# Nanobody substitutions against FK506-binding protein 1A

The target is FK506-binding protein 1A from leotiomyceta.

Target sequence: MTIPQLDGLQIEVQQEGQGTRETRRGDNVDVHYKGVLTSGKKFDASYDRGEPLNFTVGQGQVIKGWDEGLLGMKIGEKRKLTIAPHLAYGNRAVGGIIPANSTLIFETELVGIKGVQKGE

Starting nanobody (both chains are numbered sequentially): EVQLVESGGGLVQPGRSLTLSCAASGFTIDIALMGWYRQAPGKQRELVAAIVPENIYYADSVKGRFTISRDNAKNSIYLQMNSLRPEDTALYYCAARKLPYLRIYWGQGTQVTVSS

Everything said here about structures and binding outcomes comes from computational prediction, not measurement.

## CDR3 and CDR1

Q: What happens when the binder's CDR3 takes the substitution Leu99 to Pro?

A: It is predicted to be very harmful, and the starting design stays. Leu99 rests against target Phe43, Tyr89 and Ile98, and its backbone hydrogen-bonds to target Tyr33. The mutant cannot be placed reliably on the target. Proline restricts the backbone and lacks an amide hydrogen, so it may disrupt both loop shape and bonding.

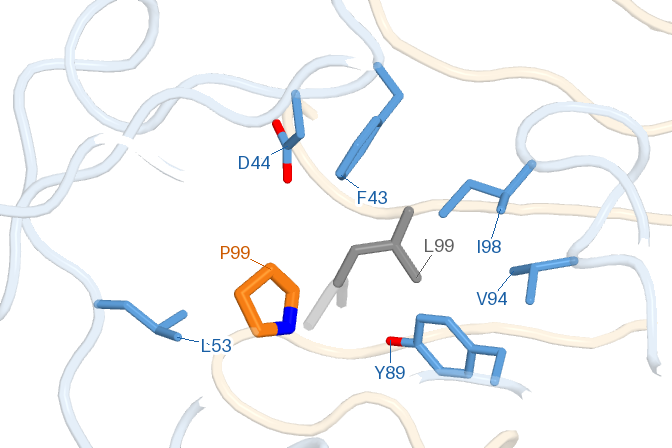
Leu99 to Pro, laid onto the earlier pose, with the old side chain gray, the new one orange and target residues, including Phe43, Tyr89 and Ile98, blue. In every panel, a dashed line is a polar contact in that particular model; some don't hold up in repeat predictions, and the text doesn't count them.

Q: How does a mutant with Ile31 to Ser in CDR1 and Tyr101 to Lys in CDR3 fare?

A: The pair is predicted to be helpful, and this becomes the best design so far. Ser31 gives up the isoleucine's contact with target Arg49. Lys101 loses the tyrosine's packing on target Val62 but keeps Leu53 and the hydrogen bonds to Tyr89 and the Asn54 backbone. Lost contacts do not explain a gain, and neither substitution can be credited alone.

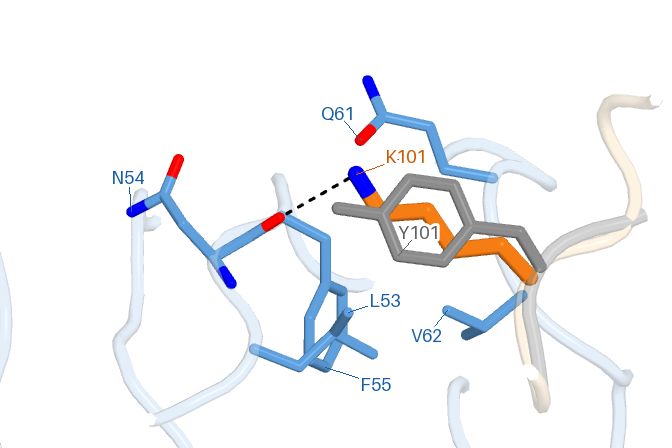
Tyr101 to Lys beside target Leu53, Asn54 and Val62.

## CDR2 and the far end of CDR3

Q: Does shortening an acidic side chain in CDR2, Glu54 to Asp, matter?

A: The change is predicted to be harmless, with no gain, and Glu54 stays. Both residues touch target Lys42 and form a salt bridge with it. Each also lies near a like charge on the target, Asp44 for glutamate and Asp48 for aspartate, so the electrostatic balance appears similar.

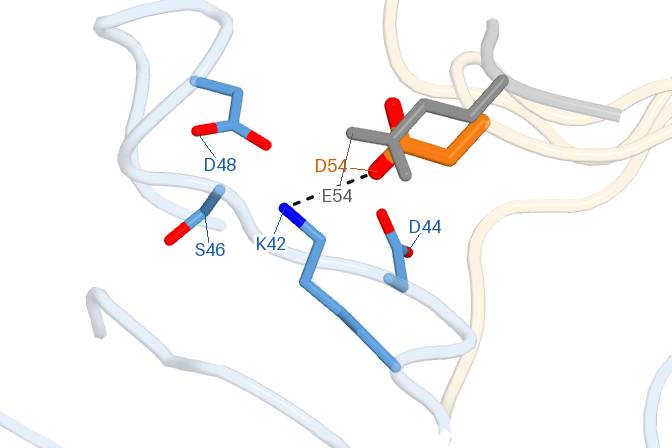
Glu54 to Asp with target Lys42, Asp44 and Asp48.

Q: What about Glu54 to His together with Leu102 to Phe in CDR3?

A: This combination is predicted to be harmful and is dropped. His54 trades the salt bridge to target Lys42 for a hydrogen bond to Asp48. Phe102 repeats the leucine's backbone bond to target Gln61 and its packing on Val62, Ile63 and Tyr89. Elsewhere, binder Asn55 gains target Ile97, and binder Pro100 loses target Tyr33. The missing salt bridge is a plausible cost, but the bulkier ring could also contribute.

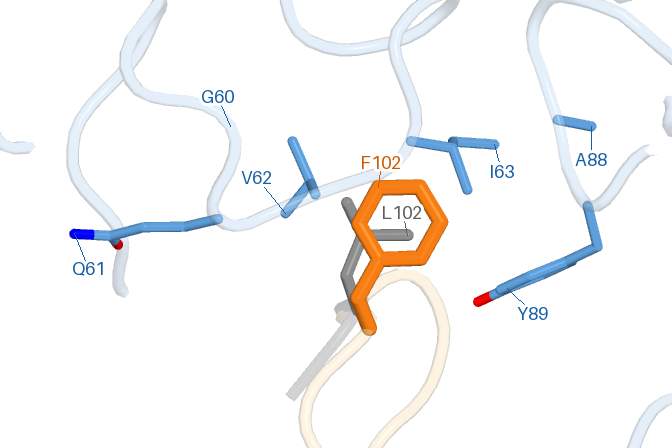
Leu102 to Phe among target Gln61, Val62, Ile63 and Tyr89.

Q: What does Arg103 to Lys in CDR3 do?

A: It is predicted to be neutral, so Arg103 remains. Neither residue makes lasting contact with the target, and the positive charge is conserved.

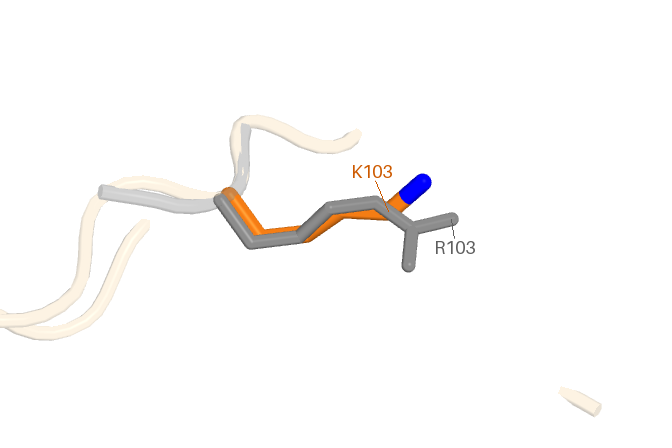
Arg103 to Lys, with no target residue near enough to draw.

Q: How does the design respond to Tyr57 to Arg in CDR2?

A: The substitution is predicted to be harmless, though it is not carried forward. Arginine lies against target Gly96, as tyrosine does, and adds a hydrogen bond to that residue's backbone. It also brings positive charge near target Lys41, which may cancel the benefit.

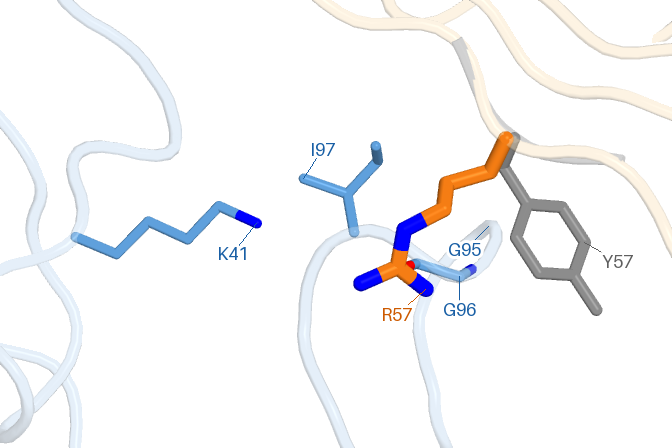
Tyr57 to Arg near target Lys41, Gly95 and Gly96.

## CDR1 and the target's glycine loop

Q: What follows from Ile29 to Val in CDR1?

A: This substitution is predicted to be helpful, and Val29 joins the best design so far. Neither residue holds a contact with the target, and the only contact change noted is that binder Pro100 leaves target Tyr33. The contacts do not explain the gain, though the smaller side chain might alter how CDR1 settles.

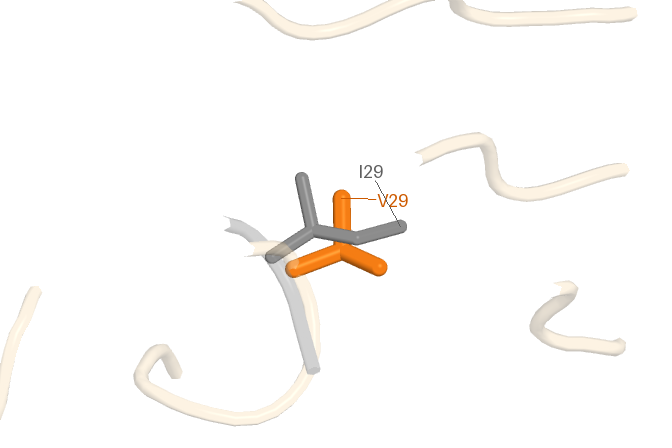
Ile29 to Val, with no target residue within drawing range.

Q: What is the effect of combining Ser31 to Ile with Tyr57 to Asn?

A: Together they are predicted to be harmful, and neither is kept. Ser31 now touches target Arg49, and isoleucine does too. Asn57 stays against target Gly96 and adds a hydrogen bond to the Gly95 backbone, while binder Pro100 regains target Tyr33. Added bulk at 31 or the lost ring at 57 could outweigh these extra contacts, but this mutant cannot separate the two.

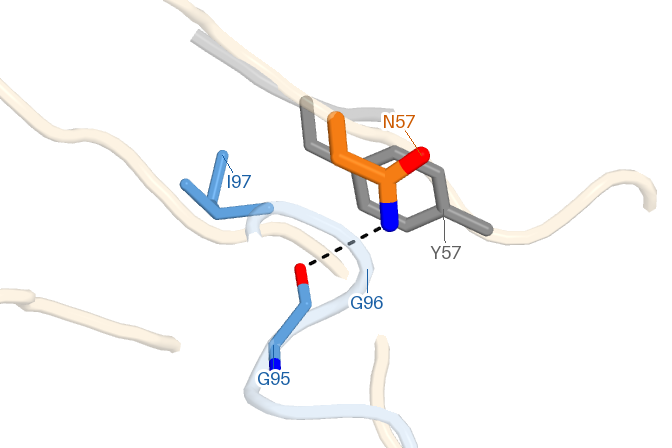
Tyr57 to Asn beside target Gly95, Gly96 and Ile97.

Q: Does removing a CDR3 charge with Arg97 to Gln change anything?

A: The effect is predicted to be neutral, and Arg97 stays. Arginine leans on target Val94, whereas glutamine only grazes Val94 and Tyr89. Neither the charge nor the closer packing seems essential.

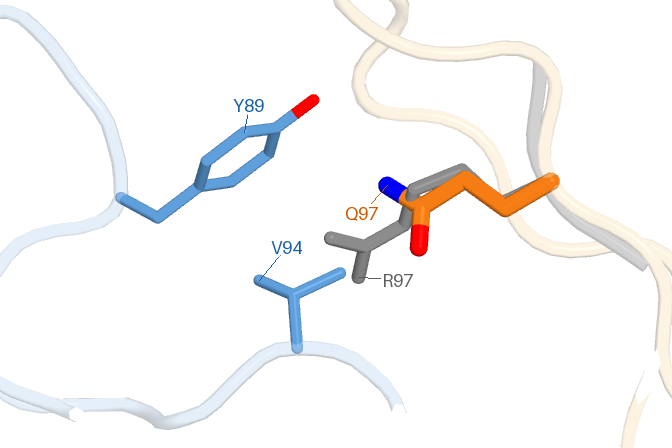
Arg97 to Gln with target Tyr89 and Val94.

## The target's pocket and its surroundings

Q: What happens with Pro100 to Asp in the middle of CDR3?

A: This is predicted to be severely harmful and is discarded. Pro100 nestles among target Leu53, Val62, Ile63, Trp66 and Phe106, while its backbone hydrogen-bonds to Ile63 and Tyr89. With aspartate, no dependable bound arrangement emerges. A likely reason is the cost of stripping water from a charged group to bury it in a hydrophobic pocket.

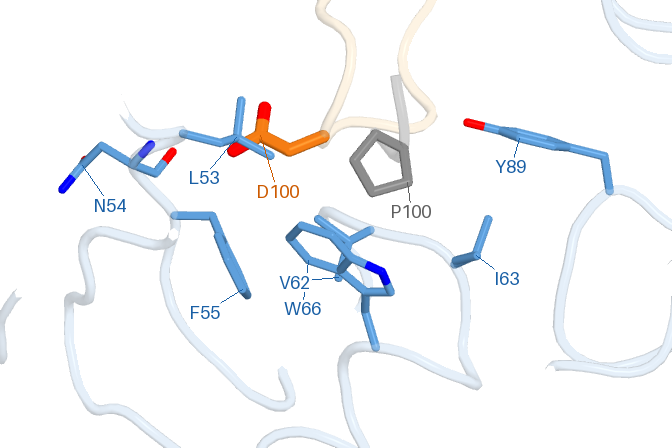
Pro100 to Asp, laid onto the earlier pose, among target Val62, Ile63, Trp66 and Tyr89.

Q: How does Tyr57 to Leu in CDR2 compare with the best design so far?

A: Leucine is predicted to be harmful, so tyrosine remains. Both touch target Gly96, and the contacts alone do not explain the difference. Tyrosine and the tolerated arginine each carry a flat group, which may lie along exposed glycine backbone better than branched leucine does.

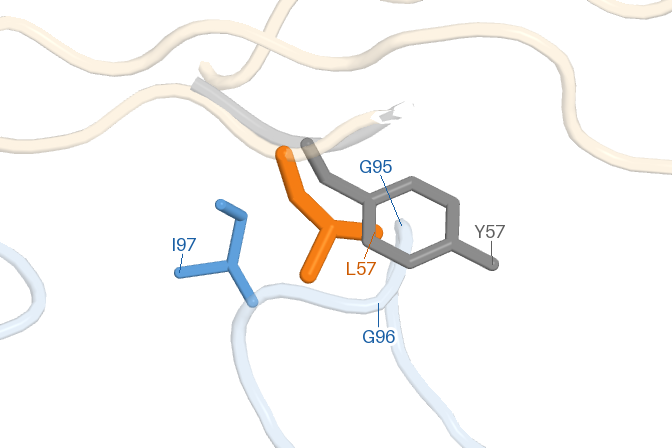
Tyr57 to Leu beside target Gly95, Gly96 and Ile97.

Q: What comes of Ser31 to Tyr in CDR1 with Lys98 to Val in CDR3?

A: The double substitution is predicted to be harmful and is left behind. Tyr31 keeps target Arg49 and adds packing and a hydrogen bond with Glu51, and binder Pro100 regains target Tyr33. The short Val98, however, scarcely reaches target Leu53, on which lysine rests. Either that lost reach or the larger residue at 31 may be responsible.

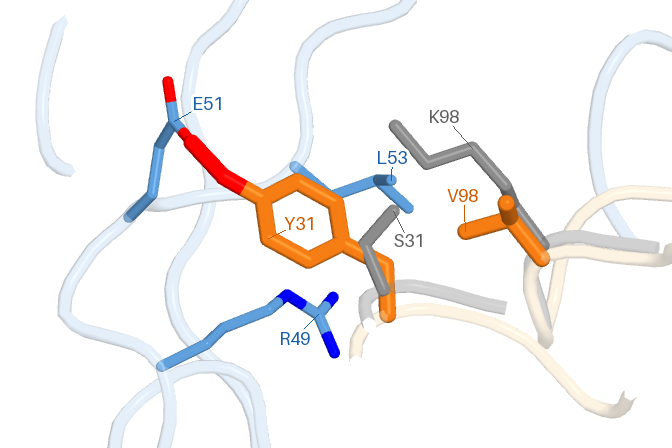
Ser31 to Tyr and Lys98 to Val with target Arg49, Glu51 and Leu53.

## CDR2 and the CDR3 tip

Q: What does Pro53 to Ser do in CDR2?

A: It is predicted to be helpful, and Ser53 enters the best design so far. Proline has no stable target contact, while serine brushes target Lys42, Phe43, Asp44 and Asp48. In CDR1, Thr28 gains a hydrogen bond to target Glu51, and Asp30 gains packing and a backbone hydrogen bond with target Arg49. Binder Glu54 and Pro100 lose their packing on target Lys42 and Leu53, respectively. Releasing proline's constraint may let the loops seat more favorably.

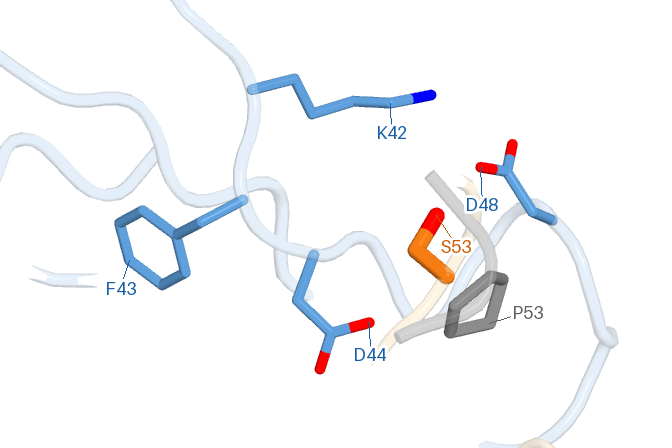
Pro53 to Ser near target Lys42, Phe43, Asp44 and Asp48.

Q: And Ile56 to Leu, further along CDR2?

A: This swap is predicted to be harmless but brings no advantage, so Ile56 stays. Both isomers only skim target Ile97, which suggests that the position of the branch matters little.

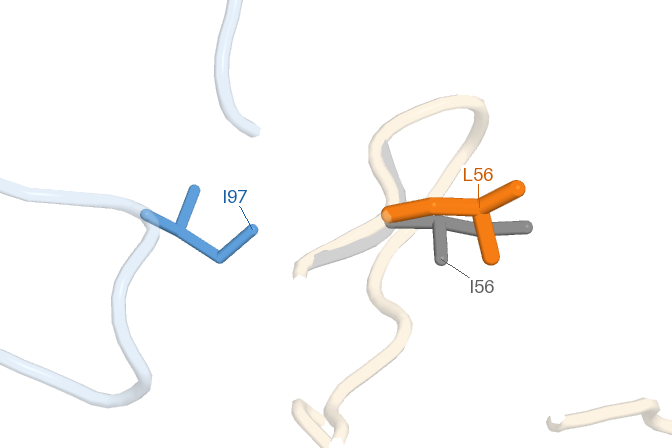
Ile56 to Leu beside target Ile97.

Q: How does an aromatic ring fare in CDR3, with Pro100 to Phe?

A: The substitution is predicted to be very harmful, and proline is retained. Phe100 keeps both backbone hydrogen bonds and touches target Trp66 and Phe106, exchanging packing on Ile63 for Tyr33 and Phe43. Binder Ser53 and Leu99 gain target Asp44, and binder Lys101 gains target Gln61. Meanwhile binder Thr28, Ser31 and Lys98 lose target Glu51, Arg49 and Leu53, respectively. The large ring may shift the whole nanobody, suggesting that the pocket selects for shape as well as hydrophobicity.

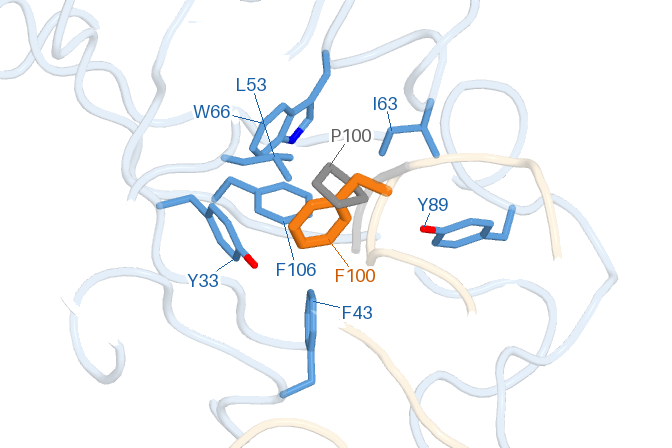
Pro100 to Phe among target Tyr33, Phe43, Trp66 and Phe106.

Q: Does trimming a CDR2 side chain, Ile56 to Val, make a difference?

A: It is predicted to be neutral and is not adopted. Valine, like isoleucine, makes only glancing contact with target Ile97. Binder Arg97 picks up target Tyr89, without evident benefit.

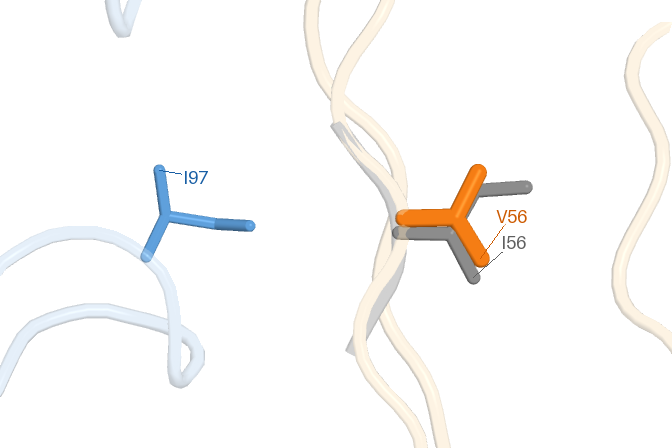
Ile56 to Val beside target Ile97.

## CDR1 and the target's charged loop

Q: What results from Thr28 to Ser together with Asp30 to Arg in CDR1?

A: The pair is predicted to be harmless, and the best design so far is unchanged. Ser28 loses the hydrogen bond to target Glu51. Arg30 still lies against target Arg49 but hydrogen-bonds to the Asp48 backbone instead of Arg49, and the like-charge pairing with Glu51 disappears. Relief of that repulsion may offset the lost bond.

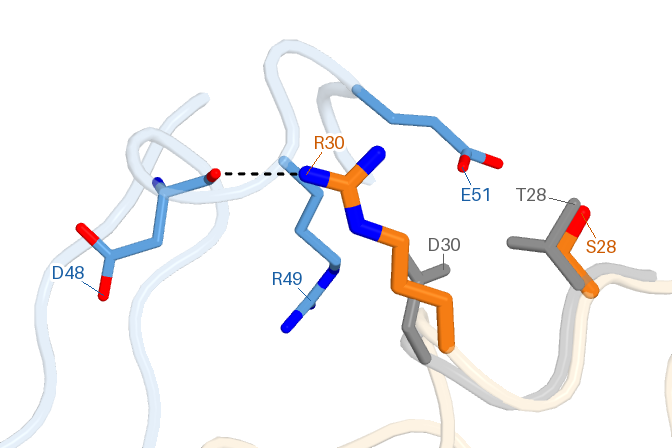
Thr28 to Ser and Asp30 to Arg with target Asp48, Arg49 and Glu51.

Q: What about Ser31 to Arg on its own?

A: Arginine here is predicted to be harmful, so serine stays. It keeps the contact with target Arg49 and adds packing and a salt bridge with Glu51. Binder Asp30 is no longer near that acid, but binder Thr28 loses its hydrogen bond to it. The long side chain may disturb an arrangement worth more than the new salt bridge.

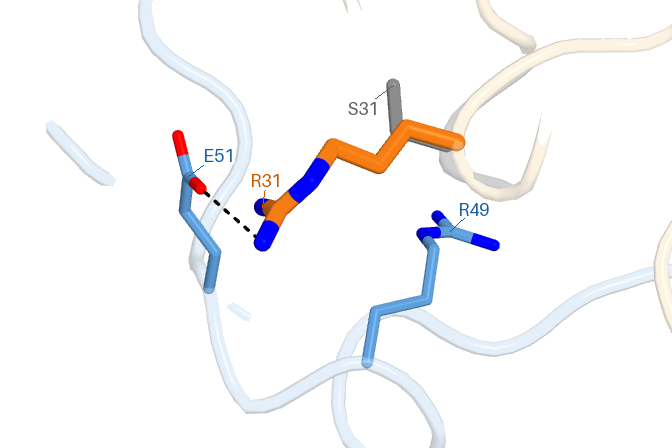
Ser31 to Arg with target Arg49 and Glu51.

## The whole interface

The best design overall carries Ile29 to Val, Ile31 to Ser, Pro53 to Ser and Tyr101 to Lys. Together these are predicted to be very helpful relative to the start.

Final sequence: EVQLVESGGGLVQPGRSLTLSCAASGFTVDSALMGWYRQAPGKQRELVAAIVSENIYYADSVKGRFTISRDNAKNSIYLQMNSLRPEDTALYYCAARKLPKLRIYWGQGTQVTVSS

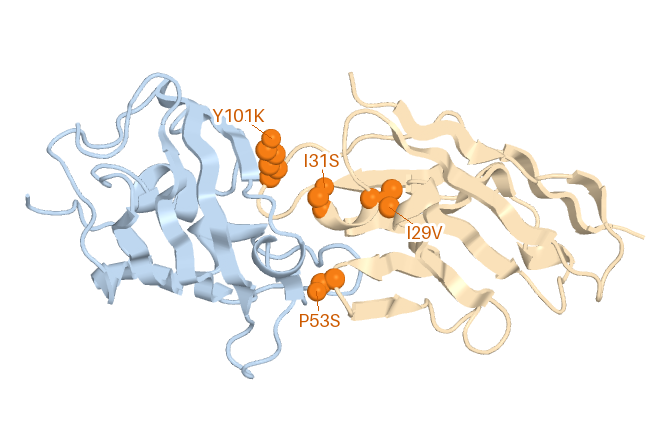
The final complex, with the target pale blue, the binder pale orange and side chains that differ from the start as orange spheres.

The predictions favor a binder anchored by CDR3, with compact Pro100 against target Ile63, Trp66 and Phe106, Leu99 against target Phe43 and Tyr89, and backbone hydrogen bonds from binder positions 99 to 102. Around this anchor they favor a small serine at 31, tyrosine or arginine at 57, serine over proline at 53 and valine over isoleucine at 29. Either acid at 54 can pair with target Lys42, while binder Lys101 is supported only in combination with Ser31. Binder positions 56, 97 and 103 tolerate the substitutions tried.

The predictions argue most strongly against proline at 99 and aspartate or phenylalanine at 100. They also disfavor leucine at 57 and probably bulky residues at 31, even when those residues add contacts.